Designing a nanobody against a Flavobacterium PrcB family protein

The target is a protease complex subunit PrcB family protein from Flavobacterium: MKQIITILSILLLLTSCSNDEQEETAVTFSVIAQDDQFNGDYNNPKINLVINNEAEWNTLKEKMSSYSVSTLKETEIDFTKYQIIAVFDEIRMSSGYSIEVTKVAENEHNRFVQIENFNPGGLSSIITQPFQIIKVSRSAKTVVFQQ

The starting nanobody, numbered sequentially along its chain: QVQLVESGGGLVQAGDSLRLSCAASGRTFSTDVMGWFRQALGKEREFVAVIFLKSGSTYYTDSVKGRFTISRDNAKNTVYLQMNSLKPEDTAVYYCARFQRYDERGRYRYSGLGYWGQGTQVTVSS

Here is the predicted structure of the unmutated complex.
Amino acid sequence: MKQIITILSILLLLTSCSNDEQEETAVTFSVIAQDDQFNGDYNNPKINLVINNEAEWNTLKEKMSSYSVSTLKETEIDFTKYQIIAVFDEIRMSSGYSIEVTKVAENEHNRFVQIENFNPGGLSSIITQPFQIIKVSRSAKTVVFQQ
Amino acid sequence: QVQLVESGGGLVQAGDSLRLSCAASGRTFSTDVMGWFRQALGKEREFVAVIFLKSGSTYYTDSVKGRFTISRDNAKNTVYLQMNSLKPEDTAVYYCARFQRYDERGRYRYSGLGYWGQGTQVTVSS
Repeated sequence: MKQIITILSILLLLTSCSNDEQEETAVTFSVIAQDDQFNGDYNNPKINLVINNEAEWNTLKEKMSSYSVSTLKETEIDFTKYQIIAVFDEIRMSSGYSIEVTKVAENEHNRFVQIENFNPGGLSSIITQPFQIIKVSRSAKTVVFQQ
Repeated sequence: QVQLVESGGGLVQAGDSLRLSCAASGRTFSTDVMGWFRQALGKEREFVAVIFLKSGSTYYTDSVKGRFTISRDNAKNTVYLQMNSLKPEDTAVYYCARFQRYDERGRYRYSGLGYWGQGTQVTVSS
């Protein structure tokens, strides 16, 4: 009875260790855009997106105002080499908010994307929607957002 | 010049419903945003709900999601706030607001002359 319980406990620990923490490595990324003015229709939800192909990328760009498109550091993306991650805050009734990816890391199964929201002050009475778009290496791993 | 007139406020019990109306007189634009703010005694005016007249997109502050619904009737130049399951913390003066397109980037501002209604009191007793 005690030996069976001990064996099961060891097996559970081994399974947990091998799945959760065995190879977490940092993933470098570049910021393509970060602003608080995405489009003038404000029809974009609070959402986190993974964009893996040109059609999805073009769909996102079509939602952007001419101003927000002008903030893109890159407009053409090679999706054989890269994926895009876009993070969107809720609509804010002031300036002074931001959202950003602070870390990307991965193991064998998952890519983890850490998101933080900031309010550094200096508020104006305008409507905004903070967003950030990043470029990162292409991956088939499941992306997990952490906020 | 545009004027905004709120109506529909009153004294109600917790759990009751109210519908606020905001009639806009004068010129309206398809690019306008309209909405509701509220100010409780001793507090700053806070955002409640907005509707983008062109797209029909709506946004709510967290404390009212699922209880309040903003809607529009373009033929009457009127926006509504349906307030269900009212709580004592909803007690405030409710202001209708019109957001004017600020610049060619598509930003909107809601401060300055002519952007606010007079307010309507909503009081929710327990």

All structures and binding effects described here are computed, and none has been measured.

What happens when the binder's CDR3 takes R to E at position 101 and E to W at position 104? R101 only grazes target G40, and E104 has no lasting contact. The pair is predicted to boost binding and becomes the template, the design that further trials build on. E101 makes no steady contact, while W104 lies against Y67 on a target helix. That aromatic pairing may help, though neither mutation is tested alone.

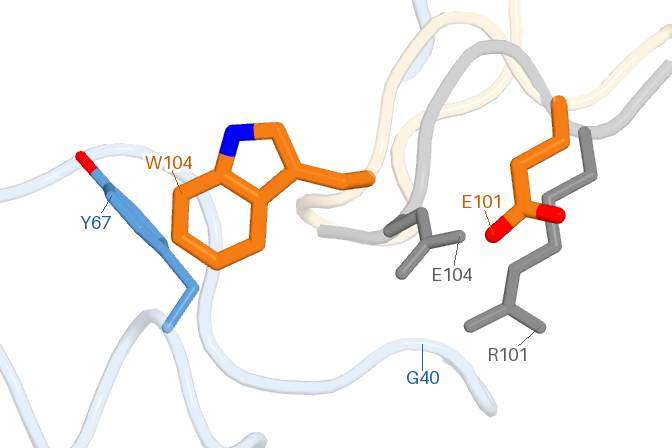
Binder positions 101 (R to E) and 104 (E to W) with target G40 and Y67; close-ups show old side chains in gray, new ones in orange and target residues in blue. Only one of the repeated predictions is pictured each time, with dashes for its possible hydrogen bonds; some don't hold up in repeat predictions, and the text doesn't count them.

How does S to D at position 57, in CDR2, fare with R to G at position 105, in CDR3? S57 brushes target D41, Y42 and N43; R105 rests on target Y67 and has a backbone hydrogen bond to Q37. Computed binding goes down sharply, and no reliable placement emerges. Aspartate may repel target D41, and glycine leaves no side chain for Y67.

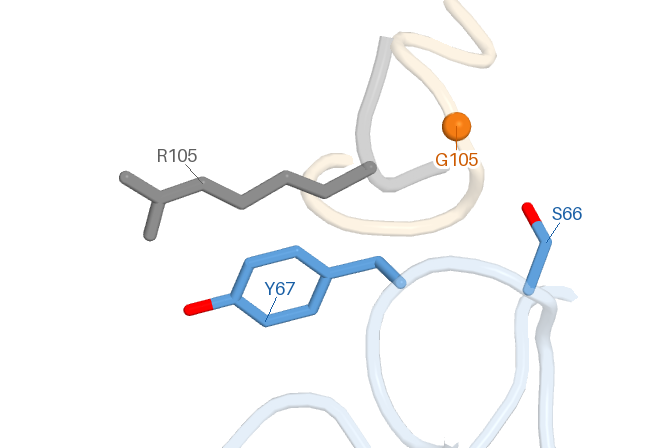
R to G at binder position 105, with target S66 and Y67.

What about R to K at position 107 and Y to L at position 110, both in CDR3? R107 contacts target Q37 and I126. Y110 lies against target M93 and S125, hydrogen bonding to both backbones. The variant comes out far behind in the prediction, without a dependable pose. Both mutations trim broad, flat groups, but this trial cannot apportion the loss.

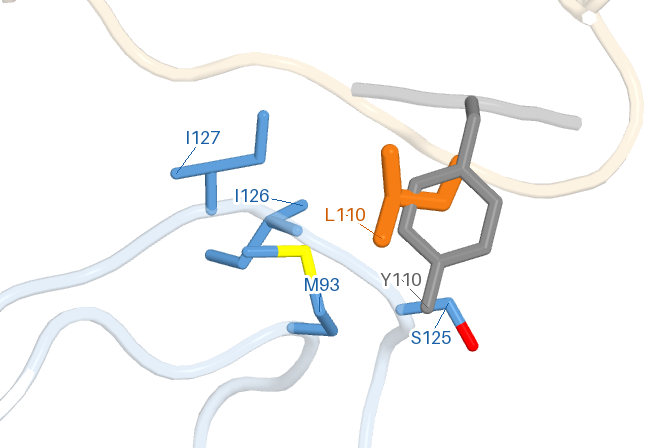
Y to L at binder position 110, with target M93, S125, I126 and I127.

Does CDR3 respond to G to M at position 106 plus R to I at position 109? G106 skims target Q37, G40 and Y42, and R109 leans on I126. The pair is predicted to diminish binding greatly, leaving the binding geometry uncertain. Methionine may crowd the target or bend a turn that needs glycine, although isoleucine could also contribute.

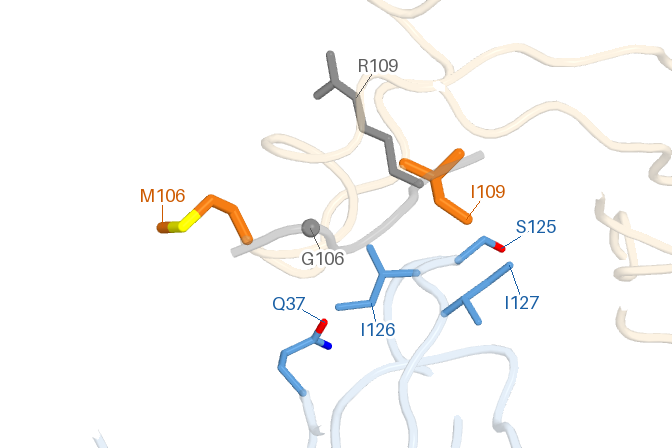
Binder positions 106 (G to M) and 109 (R to I), with target Q37, S125, I126 and I127.

And Y to M at position 102 with G to F at position 106? In CDR3, Y102 touches target I126, while G106 sits lightly by Q37, G40 and Y42. Computed binding goes far down, again with no trustworthy pose. Both variants with a bulky residue at 106 fare poorly, suggesting little room there, but each carries a second mutation.

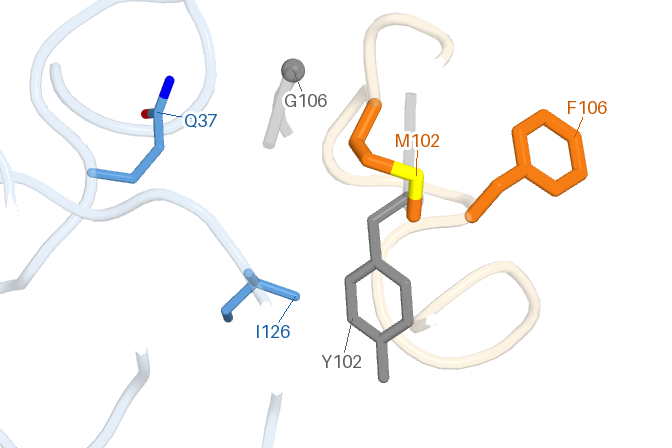
Binder positions 102 (Y to M) and 106 (G to F) laid onto the template's pose, with target Q37 and I126.

What follows from F to T at position 52, in CDR2, and F to S at position 99, in CDR3? Both rings contact target I127; F52 also meets Y42, and F99 meets M93. This variant comes out far behind in the prediction and cannot be placed reliably. Small polar side chains probably leave this hydrophobic patch poorly covered.

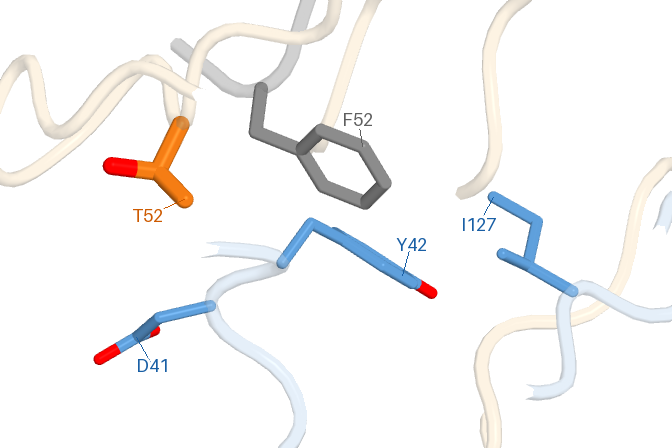
F to T at binder position 52, with target D41, Y42 and I127.

What does Y to L at position 110 do alone? Y110 nestles against target M93 and S125 and bonds to their backbones. Computed binding holds about level, so the template stays. Leucine loses the hydrogen bond to M93 but keeps the packing and the backbone bond to S125, and reaches I127. The earlier loss therefore probably involves lysine at 107, alone or in combination.

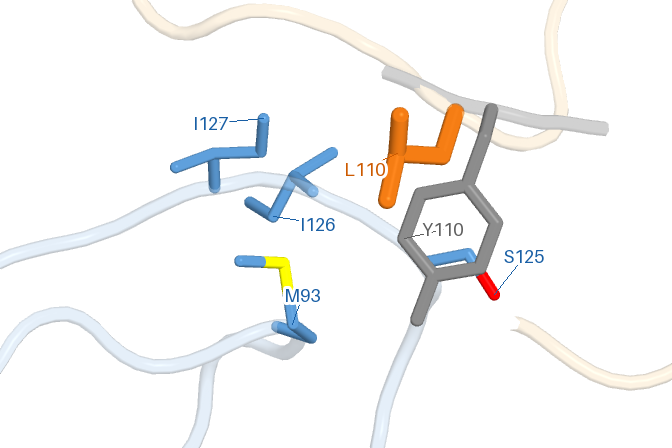
Y to L at binder position 110, with target M93, S125, I126 and I127.

How do Y to F at position 108 and R to Q at position 109 compare with the template? In CDR3, Y108 contacts target Y42 and pairs backbones with I127, while R109 touches I126. The prediction is essentially a tie, and neither mutation is kept. Those contacts survive and F108 adds a backbone bond to Y42, though binder F99 and Y102 lose packing. The hydroxyl at 108 and the charge at 109 appear dispensable.

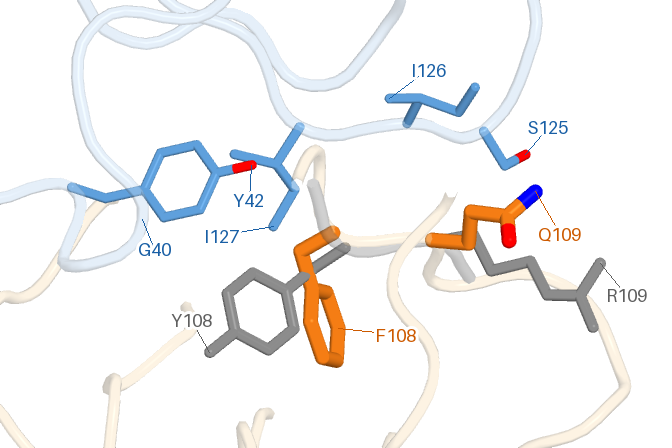
Binder positions 108 (Y to F) and 109 (R to Q), with target G40, Y42, S125, I126 and I127.

What if CDR3 takes Q to G at position 100, R to K at position 105, R to S at position 109 and S to D at position 111? Q100 and S111 lack steady contacts; R105 engages target Q37 and Y67, and R109 touches I126. Computed binding goes up, and all four enter the template. K105 adds a hydrogen bond to Y67, S109 bonds to the backbone of target S125, and D111 rests against S125. Binder Y102 gains a bond to target S124, while G100 stays out of contact. The added polar contacts may explain the gain, but no single mutation can claim it.

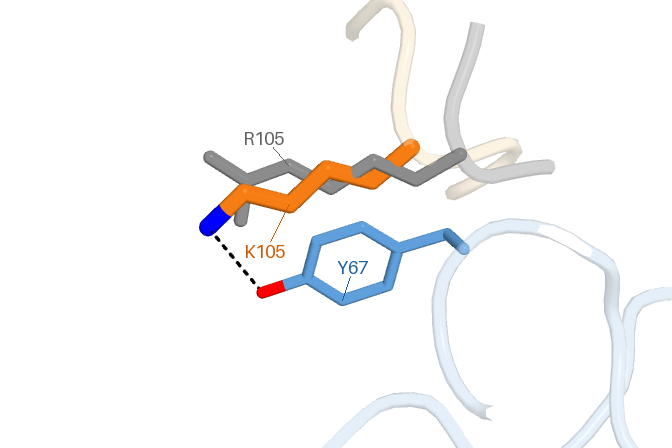
R to K at binder position 105, with target Y67.

Where does R to Y at position 107 lead? R107 now forms a salt bridge with target D36 and contacts Q37 and I126. Predicted binding barely moves, so arginine stays. Tyrosine hydrogen bonds to target D35 and D36 and extends the packing to T128, while binder Y102 and K105 lose hydrogen bonds. Given the lysine trial, a broad hydrogen-bonding group may matter more here than positive charge.

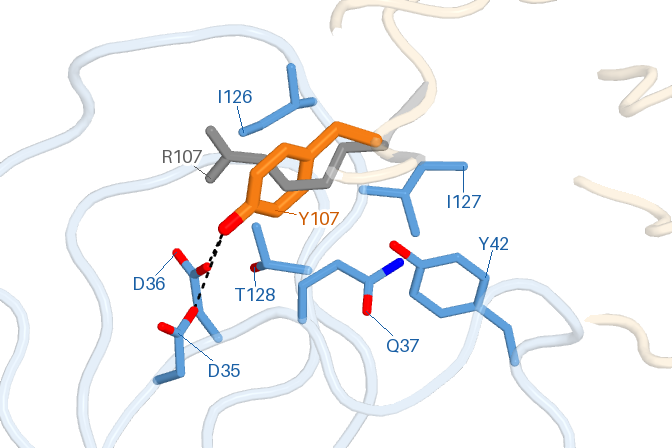
R to Y at binder position 107, with target D35, D36, Q37, Y42, I126, I127 and T128.

What is the effect of Y to P at position 102? Y102 hydrogen bonds to target S124 and lies against I126. The mutation is predicted to boost binding and joins the template. Proline makes no steady contact, and binder K105 loses its backbone bond to target Q37, so contacts do not explain the gain. Proline may stiffen CDR3 in a useful shape.

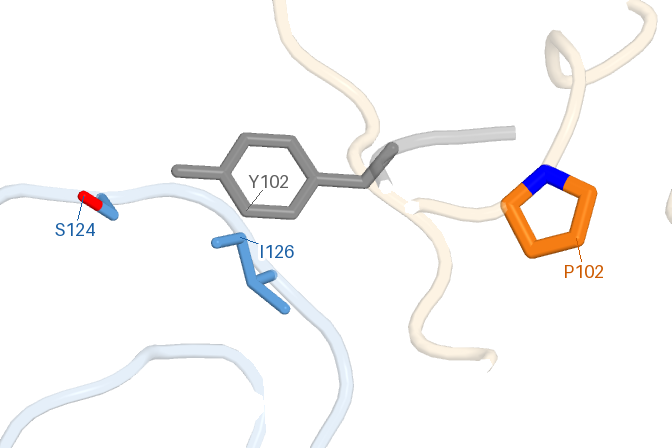
Y to P at binder position 102, with target S124 and I126.

How does CDR2 take F to L at position 52 and S to G at position 57? F52 spans target Y42 and I127, and S57 now bonds to the Y42 backbone. The pair comes out behind in the prediction and is dropped. Leucine touches Y42 but no longer I127, and glycine makes no lasting contact. These losses probably outweigh the contacts gained by binder V50 and G106.

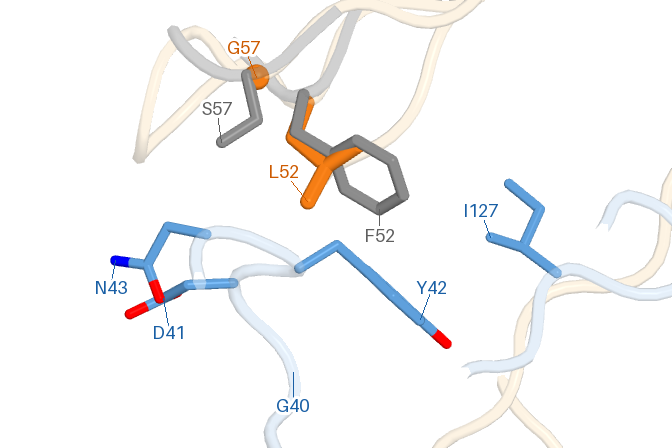
Binder positions 52 (F to L) and 57 (S to G), with target G40, D41, Y42, N43 and I127.

What about S to N at position 57 with S to Y at position 109? These serines bond to the backbones of target Y42 and S125, respectively. Computed binding goes down, leaving the template unchanged. N57 bonds to the target D41 backbone instead, and Y109 rests on I126. Binder S55 and Y59 also lose their bonds to D41 and Y42, suggesting that the larger residues disturb a close fit.

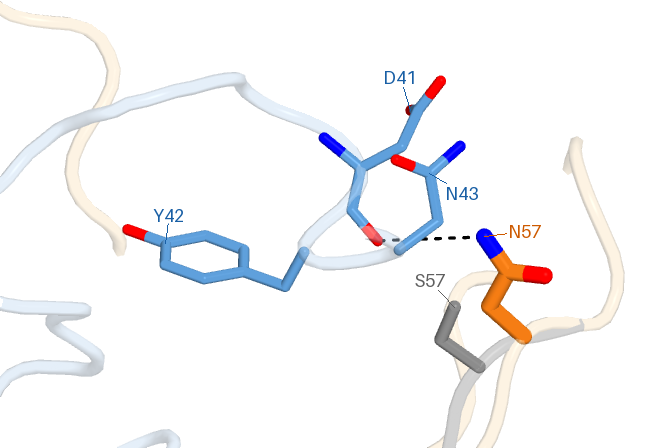
S to N at binder position 57, with target D41, Y42 and N43.

What comes of K to R at position 54, in CDR2, and D to H at position 111, in CDR3? K54 grazes target D41, and D111 contacts S125. Predicted binding is much the same, and neither is adopted. R54 forms a salt bridge with D41 and H111 hydrogen bonds to S125, but such bonds may do little more than replace those made with water.

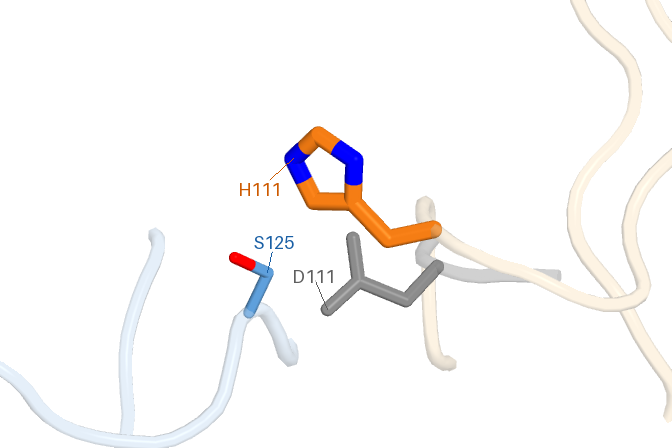
D to H at binder position 111, with target S125.

How does Y to L at position 110 fare alongside G to L at position 114? Y110 contacts target M93, S125 and I126, bonding to the M93 and S125 backbones; G114, also in CDR3, has no steady contact. The pair comes out ahead in the prediction and becomes the template. L110 covers M93, S125 and I127 and keeps the S125 backbone bond. Binder G106 gains a bond to target Q37, while S109 and D111 lose their hold on S125. L114 makes no steady contact but may shape the loop. Since leucine at 110 was neutral earlier, the gain could reflect L114 or the changed template.

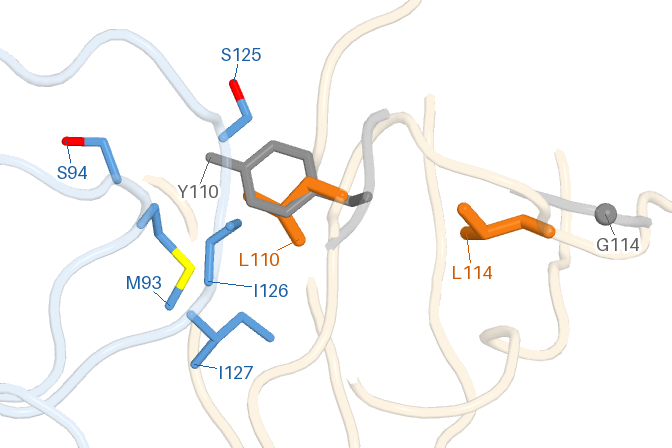
Binder positions 110 (Y to L) and 114 (G to L), with target M93, S94, S125, I126 and I127.

This is the best design overall, far ahead of the start in the prediction and with a confidently modelled interface: QVQLVESGGGLVQAGDSLRLSCAASGRTFSTDVMGWFRQALGKEREFVAVIFLKSGSTYYTDSVKGRFTISRDNAKNTVYLQMNSLKPEDTAVYYCARFGEPDWKGRYSLDGLLYWGQGTQVTVSS

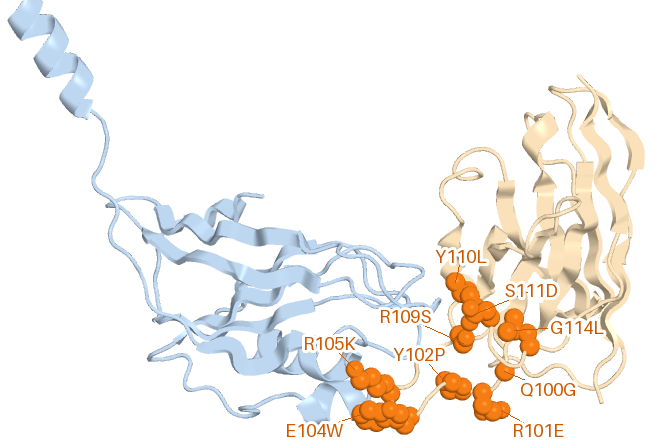
The final complex, with the target pale blue, the binder pale orange and side chains that differ from the start as orange spheres.

What does this target want from a binder? The predictions favor hydrophobic cover for its loop residues Y42, I91, M93 and I127: aromatic rings at binder positions 52, 59, 99 and 108, and leucine or tyrosine at 110, supported by framework F47 and CDR2 V50. Binder 108 and 110 also pair backbones with target I127 and S125, while S55, S57 and Y59 bond to the backbone at D41 and Y42. W104 and K105 cover target Y67, and binder K54, K105 and R107 meet the acidic D41, D35 and D36, with tyrosine also tolerated at 107. Proline is favored at 102, apparently for loop shape.

The predictions argue against bulk at binder position 106, smaller side chains at 52 and 99, replacing S57, glycine at 105 and lysine at 107, although each of these warnings rests on paired mutations.